# Nanobody variants against TusB

The target is the sulfurtransferase complex subunit TusB from Pseudomonadota.

Target sequence: MSILHTVNKSPFEKSSLDSCLSMAKEGSALLLIEDGIFAALKGTAKESQMKDASQKLKLYVLGPDLKARGMAEERVIEGVEVVDYAGFVDLAAAYDKVSAWV

Starting nanobody, numbered sequentially along the chain: QVQLQESGGGLVQPGGSLRLSCAASGFTSRVIIDSWVRQAPGEGREWVSSIISEDGDTYYADSVKGRFTIARDNVKNTLYLLMDSLKSDDTAVYYCARIDIGDDFLYYSWGQGTQVTVSS

Folding the sequences together gives this model.
Amino acid sequence: MSILHTVNKSPFEKSSLDSCLSMAKEGSALLLIEDGIFAALKGTAKESQMKDASQKLKLYVLGPDLKARGMAEERVIEGVEVVDYAGFVDLAAAYDKVSAWV
Amino acid sequence: QVQLQESGGGLVQPGGSLRLSCAASGFTSRVIIDSWVRQAPGEGREWVSSIISEDGDTYYADSVKGRFTIARDNVKNTLYLLMDSLKSDDTAVYYCARIDIGDDFLYYSWGQGTQVTVSS
């Protein structure tokens, strides 16, 4: 069963990302939305954790949420793909289940 | 859960117009992303348009920009797609899709689809 995980809370305020990464299985995807996008940025304390996760998960970040928070796409960690709303809809359709980590 | 029901499809001549509707029943969430997605025979699904509840912003695929308009009636909880200048390429089953984001949930829902056929 393939799962699209979503995380919408900042990793600097909540442990939702840590919980998600500990539970997510190889071949699953993680989409960062809302304040979760801060996990996708270069130069943060989460960068090495995210790089490690990219070895087993497909990692995505929602571009509109980056823009809403003033973050340029160039700040996104290598291995994390920026998607627009079309991409969000496509991801939600491509996986057997969506599991939100709130 | 949200239930989605499309309507308004049919046969139309090239250059014609059509309005699709998608009635949503159930709850309202903090953030709603409503979308139209289409699938032509023998093709994969193609995203068409989205409207975001938070700010009312709309987004369109390049293939439909300038011809299609997405709109939402928040009172009736109904999503629309107004299609103008229809071409044979627009022939497809059109689905509404909805992403509901709440404080402690995220749901993804699809309608059953409505057929649009553009033929002379």

Every structure here is computed, and each effect on binding comes from a calculated interface score rather than a measurement.

## Round 1: position 99

Changing the binder's Ile99 to Glu, in CDR3, is predicted to impair binding severely. Isoleucine rests against Phe88 and Val89 on a target helix, whereas the glutamate variant cannot be placed with confidence. Burying a carboxylate against these nonpolar side chains would probably cost hydration without supplying a charged partner. The starting sequence remains the working design.

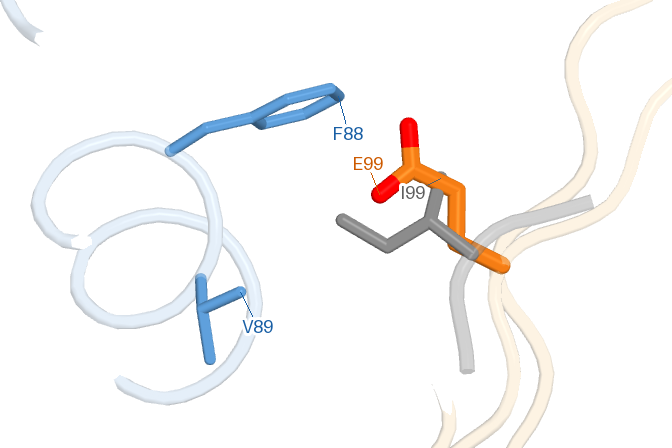
Ile99 to Glu, with the old side chain in gray, the new one in orange and target Phe88 and Val89 in blue. Dashes in these pictures mark polar contacts in a single prediction; the description keeps to bonds found in a majority of the models.

## Round 2: position 33

With Ile33 to Leu in CDR1, the nanobody is predicted to bind more weakly. The original residue lies against the target's Tyr85 and Phe88, and no reliable binding mode emerges for its replacement. Leucine matches isoleucine in size and hydrophobicity, which suggests that these rings favor a particular shape.

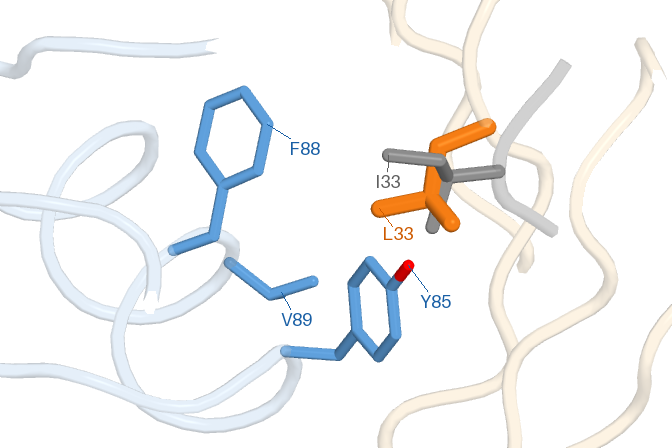
Binder Ile33 to Leu, beside target Tyr85, Phe88 and Val89.

## Round 3: position 30

Arg30 to Asn, also in CDR1, is inferior by the score. Arginine forms a salt bridge with Glu34 in a target loop. Asparagine is shorter and neutral, so loss of the charge pair is a likely cause, although the variant's own placement is uncertain.

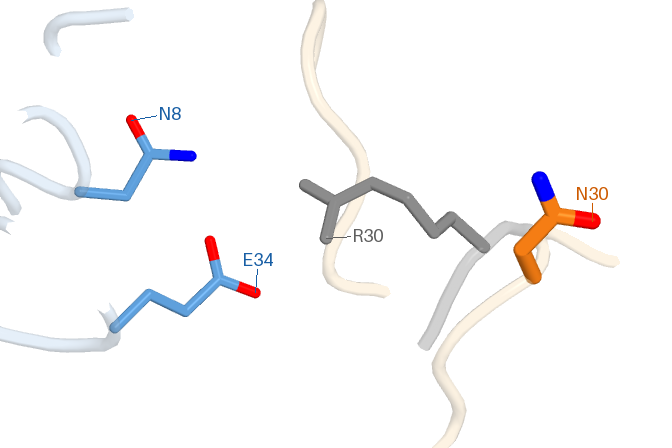
Arg30 to Asn, with target Asn8 and Glu34.

## Round 4: position 101

The CDR3 edit Ile101 to Lys is predicted to impair binding. Isoleucine only grazes the target's Ile33, Glu34 and Phe88, and the lysine variant yields no dependable complex. Lysine could in principle pair with Glu34, but the hydrophobic neighbors may make this a poor place for a charge.

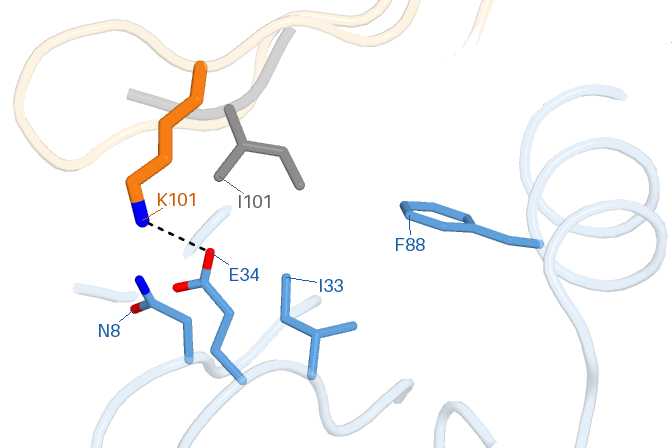
Ile101 to Lys, near target Asn8, Ile33, Glu34 and Phe88.

## Round 5: position 99

A variant carrying Ile99 to Leu is predicted to bind much more weakly. The packing against target Phe88 and Val89 gives way to an unresolved arrangement. Hydrophobicity alone appears insufficient here: isoleucine branches next to the backbone, and moving that branch outward may spoil its fit against the helix.

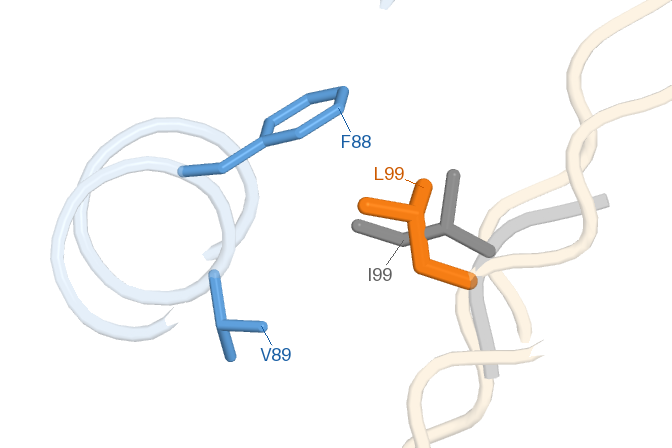
Ile99 to Leu, alongside target Phe88 and Val89.

## Round 6: position 52

In CDR2, Ile52 to Met is far inferior by the score. Isoleucine presses on the target's Tyr85, while the contacts of methionine cannot be assigned reliably. A longer, more flexible chain may support that ring less well than a compact, branched one.

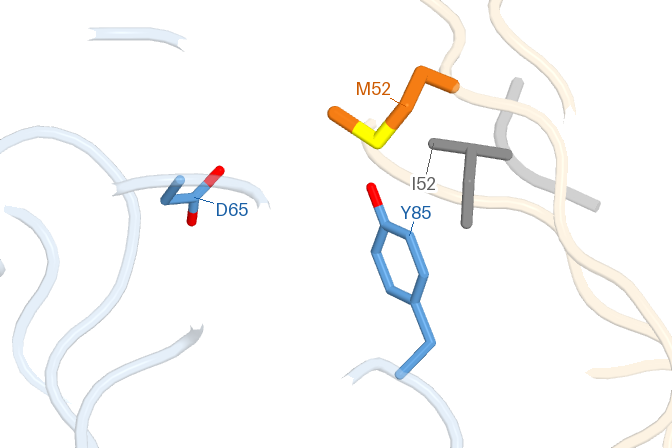
Ile52 to Met, with target Asp65 and Tyr85.

## Round 7: position 35

Ser35 to Arg, in CDR1, is predicted to impair binding greatly. Serine sits just within reach of target Val89, and the arginine variant finds no convincing orientation. A light contact need not mean spare room, and a long, charged residue probably cannot fit beside this hydrophobic helix face.

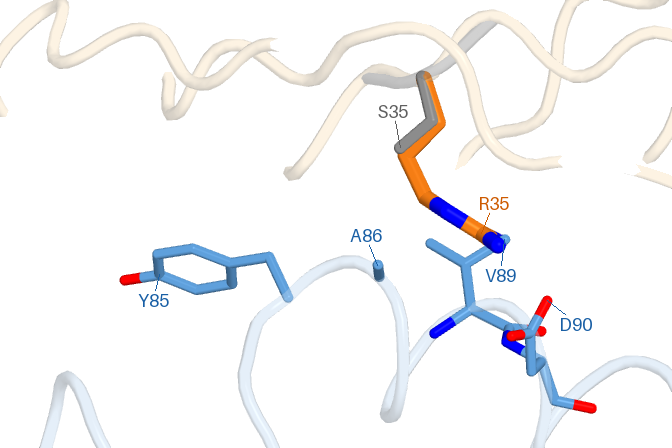
Ser35 to Arg, laid onto the earlier design's pose, with target Tyr85, Ala86, Val89 and Asp90.

## Round 8: position 105

After Phe105 to Met in CDR3, the nanobody is predicted to bind more weakly. Phenylalanine merely brushes the target's Ala100 and Val102, and the variant's position on TusB is unclear. Such marginal contacts do not explain the decline.

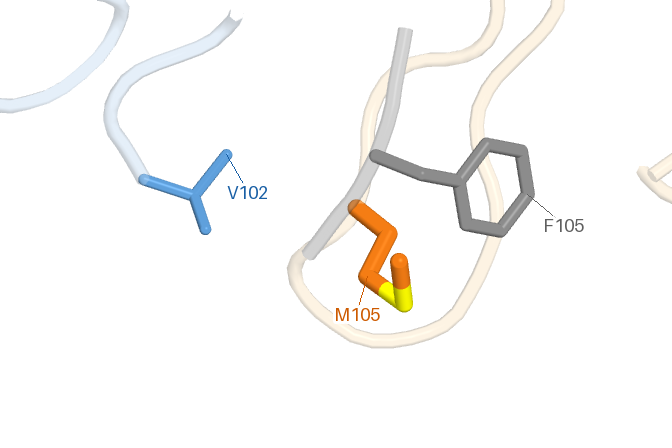
Phe105 to Met, near target Val102.

## Round 9: position 33

Shortening the binder's Ile33 to Val gives a design that is far inferior by the score. Isoleucine reaches target Tyr85 and Phe88, but valine produces no trustworthy model of the complex. Valine keeps the branching and loses a carbon, while leucine keeps the size and moves the branch, so both reach and shape seem to matter.

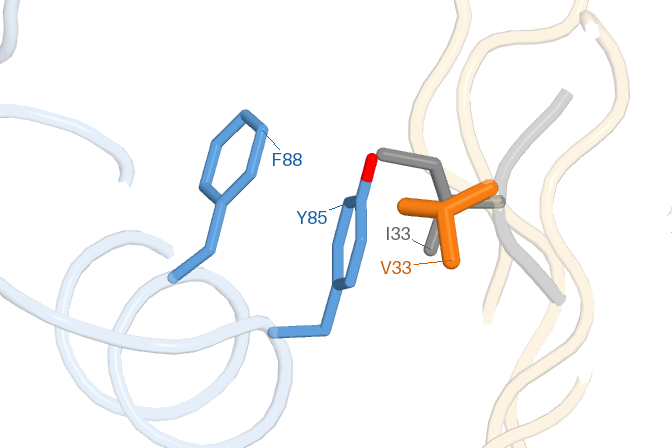
Binder Ile33 to Val, beside target Tyr85 and Phe88.

## Round 10: position 50

Ser50 to Gly, in CDR2, is predicted to impair binding. Serine makes only glancing contact with target Tyr85 and Val89, and the glycine variant has no well-defined placement. Extra backbone flexibility may be responsible, but the contacts leave the cause open. The working design is still the starting sequence.

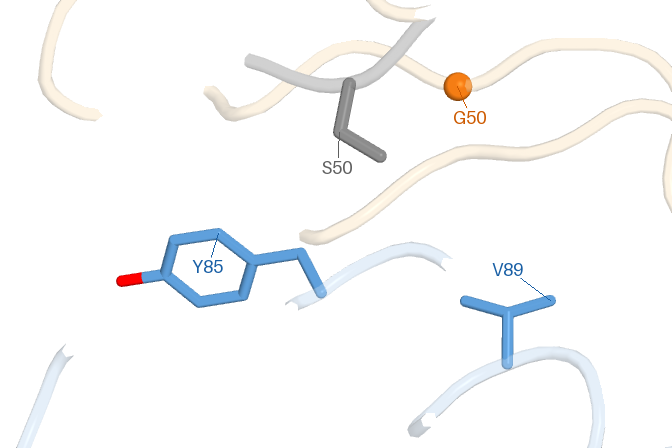
Ser50 to Gly, with target Tyr85 and Val89.

## Round 11: position 108

With Tyr108 to Ala in CDR3, the nanobody is predicted to bind much more tightly, and the edit enters the working design. Tyrosine lies against the target's Ala92 and Ala93, whereas alanine scarcely reaches Ala92. Reduced contact does not itself explain the gain. One possibility is that tyrosine carries a penalty here, such as a poorly accommodated hydroxyl, which outweighs its packing.

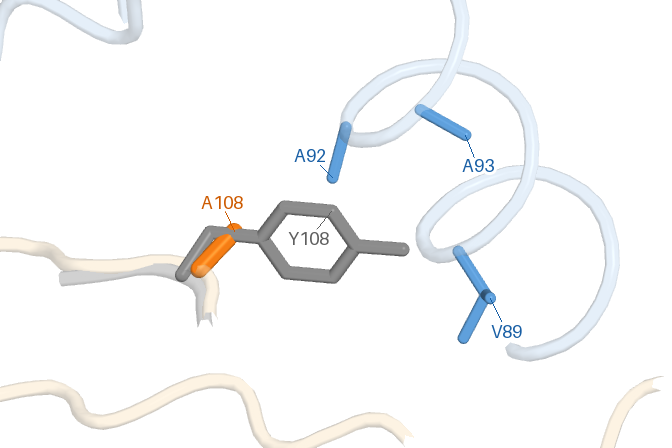
Tyr108 to Ala, near target Val89, Ala92 and Ala93.

## Round 12: position 99

Against the new working design, Ile99 to Lys is far inferior by the score. Isoleucine still covers target Phe88 and Val89, and with lysine no credible binding geometry is found. Both charges and the isomer leucine fare badly, pointing to a nonpolar site with strict shape requirements.

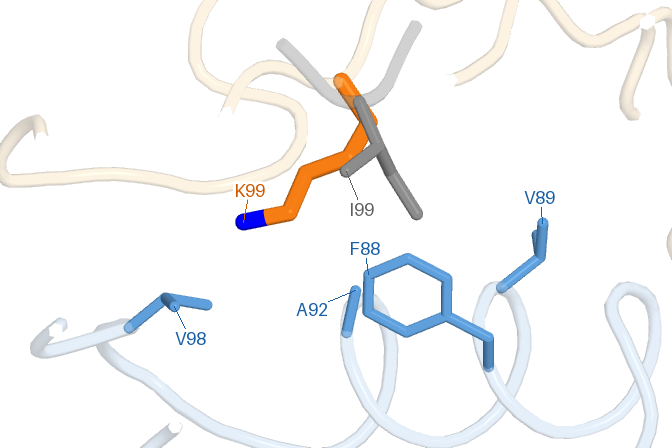
Ile99 to Lys, with target Phe88, Val89, Ala92 and Val98.

## Round 13: position 106

Leu106 to Thr, in CDR3, is predicted to improve binding and is carried forward. In the working design, leucine contacts target Thr6 and Phe88. Threonine sits against the target's strand residues Thr6 and Val98 and hydrogen-bonds to Thr6. Having both a hydroxyl and a methyl group plausibly suits this partly polar surface.

The rest of the loop also engages. Binder Ile101 now packs against target Ile33, the Gly102 backbone hydrogen-bonds to target Asn8, and Asp104 forms a salt bridge with target Lys9. Some of the benefit may therefore come from better seating of CDR3 as a whole.

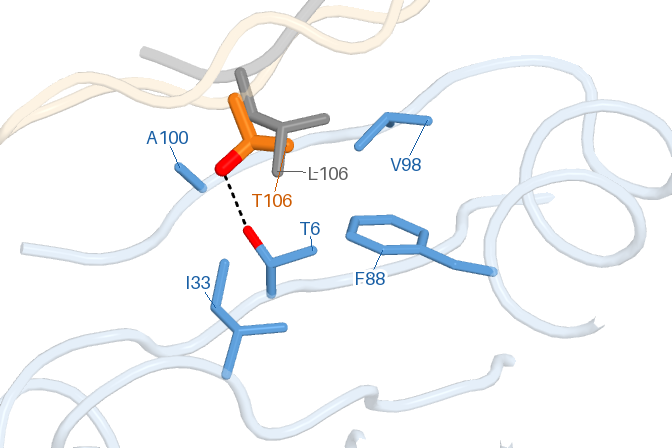
Leu106 to Thr, among target Thr6, Ile33, Phe88, Val98 and Ala100.

## Round 14: position 31

The CDR1 edit Val31 to Arg is far superior by the score and joins the working design. Valine hardly meets the target's Glu34. Arginine lies along that residue and forms salt bridges with both it and target Asp65. Its length and positive charge appear to bring this acidic patch into fuller use, adding to the pairing made by the binder's neighboring Arg30.

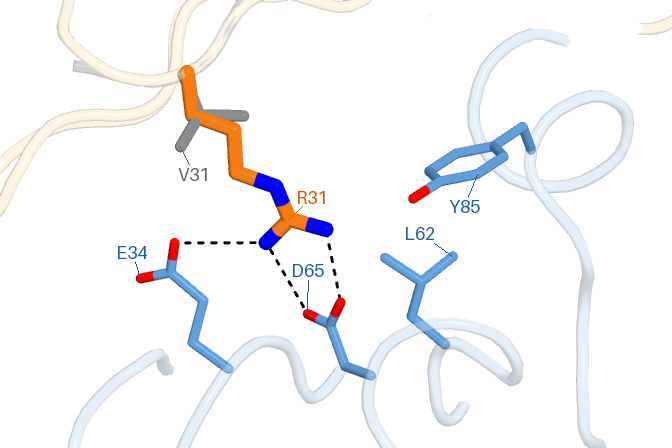
Val31 to Arg, with target Glu34, Leu62, Asp65 and Tyr85.

## Round 15: position 50

Enlarging Ser50 to Phe is predicted to impair binding sharply, so serine stays. Where serine only skims target Val89, phenylalanine packs against Tyr85, Ala86 and Val89. Binder Arg31 and Glu54 also gain hydrogen bonds to target Tyr85, and Ile99 reaches target Ala92.

In exchange, binder Arg45 loses its hydrogen bond to the target's Ala93 backbone, Tyr59 leaves target Tyr85, and Asp104 leaves target Val102. These scattered changes suggest that the large ring forces the interface to shift, at a cost that the new contacts do not repay.

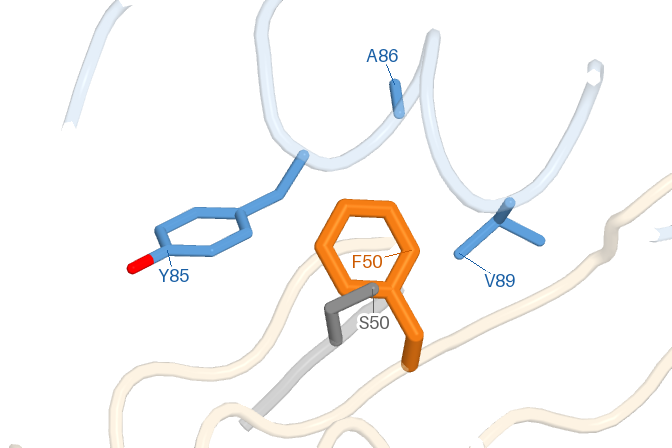
Ser50 to Phe, beside target Tyr85, Ala86 and Val89.

## Round 16: position 108

Ala108 to Phe leaves predicted binding essentially unchanged, and the working design keeps alanine. Alanine lightly touches target Ala92 and Val98, while phenylalanine restores the packing on Ala92 and Ala93 seen with tyrosine. A ring is thus tolerated without evident benefit. This is compatible with a penalty for tyrosine's hydroxyl, but positions 31 and 106 have changed since round 11, so the comparison does not isolate it.

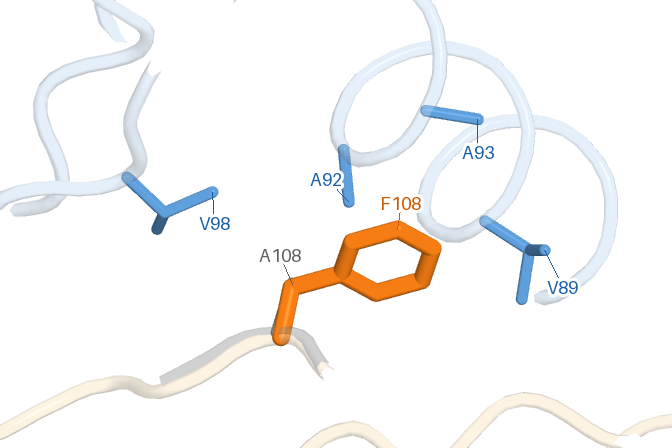
Ala108 to Phe, near target Val89, Ala92, Ala93 and Val98.

## Round 17: position 31

The Arg31 to Tyr variant is predicted to bind far more weakly and is set aside. Tyrosine offers a hydrogen bond to target Tyr85 in place of the salt bridges to Glu34 and Asp65. In CDR3, Gly102 and Asp103 lose their backbone hydrogen bonds to target Asn8, and Asp104 loses its pairing with target Lys9. Arginine's charge may therefore anchor an orientation that also serves the neighboring loop.

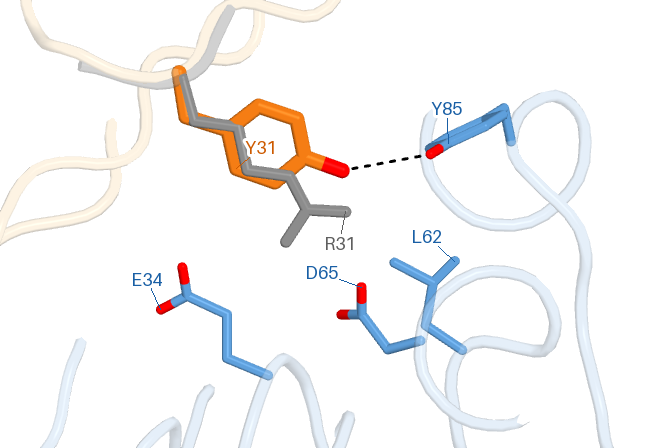
Arg31 to Tyr, with target Glu34, Leu62, Asp65 and Tyr85.

## Round 18: position 102

Gly102 to Arg, in CDR3, is far inferior by the score, and glycine is retained. Its backbone hydrogen-bonds to target Asn8, which arginine only brushes. Binder Asp103 loses its backbone bonds to target Asn8 and Lys9, and the salt bridge from Asp104 to Lys9 breaks, although Ile99 gains contact with target Ala92. Glycine probably permits a turn or close approach that a large side chain disrupts.

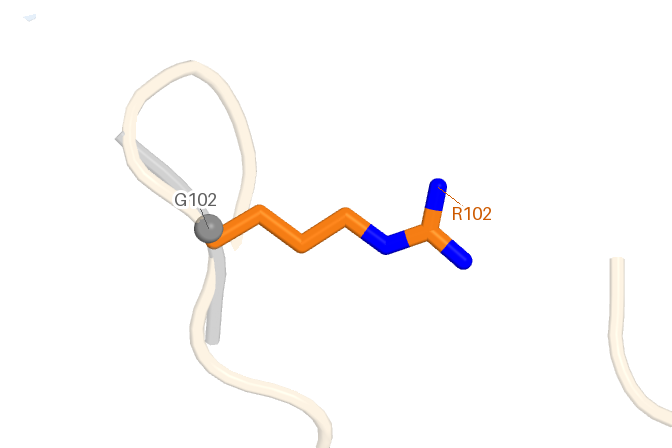
Gly102 to Arg, with no target residue close enough to be drawn.

## Round 19: position 50

With Ser50 to Ile, predicted binding is about the same, and the working design is unchanged. Isoleucine turns serine's faint contact with target Val89 into packing on Tyr85, Ala86 and Val89. Binder Arg31 gains a hydrogen bond to target Tyr85, while Ile99 and Ala108 meet target Ala92 and Val98, respectively. However, framework Arg45 loses its bond to the target's Ala93 backbone, and Trp47 parts from target Val89. Gains and losses seem to cancel, with isoleucine accommodated more easily than phenylalanine.

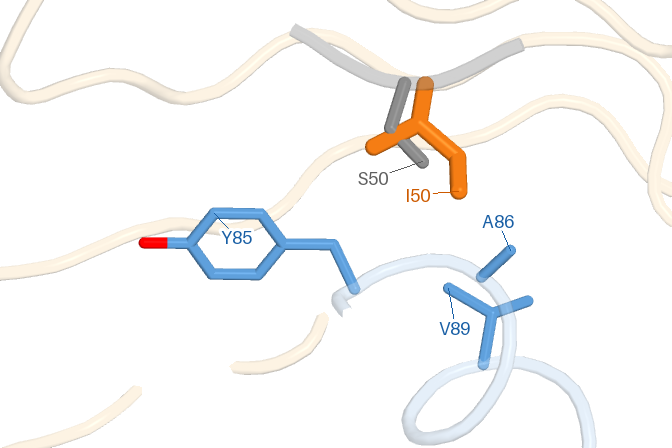
Ser50 to Ile, alongside target Tyr85, Ala86 and Val89.

## The final design

The best design is the one reached in round 14, which combines Tyr108 to Ala, Leu106 to Thr and Val31 to Arg. It is predicted to bind much more tightly than the start, and its interface is modelled with confidence.

Final sequence: QVQLQESGGGLVQPGGSLRLSCAASGFTSRRIIDSWVRQAPGEGREWVSSIISEDGDTYYADSVKGRFTIARDNVKNTLYLLMDSLKSDDTAVYYCARIDIGDDFTYASWGQGTQVTVSS

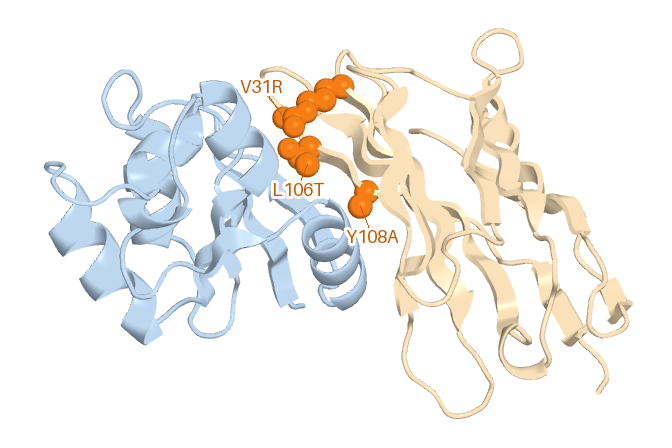
The whole final complex, with the target in pale blue, the binder in pale orange and the side chains that differ from the start as orange spheres.

## What TusB wants from a binder

The predictions favor closely fitted hydrophobic cover for the target helix bearing Tyr85, Phe88 and Val89. Isoleucines at binder positions 33, 52 and 99 outperform every replacement tried, even conservative ones. Binder Ser35, Trp47, Tyr59 and Ile101 extend this surface, while framework Arg45 and Trp110 meet target Ala93.

Around that core, they favor matched polar groups: arginines at binder positions 30 and 31 for target Glu34, with Arg31 also reaching Asp65, and threonine at 106 for target Thr6. Glycine at binder position 102 appears to help the stretch through Asp104 engage target Asn8 and Lys9.

Alanine suffices at binder position 108, where phenylalanine does about as well, and position 50 accepts serine or isoleucine. The predictions disfavor charges at 99, arginine at 35 or 102, lysine at 101, methionine at 105, tyrosine at 31 or 108, and glycine or phenylalanine at 50. Added packing alone is a poor guide on this target, so each edit is best judged by what it does to the whole modelled interface.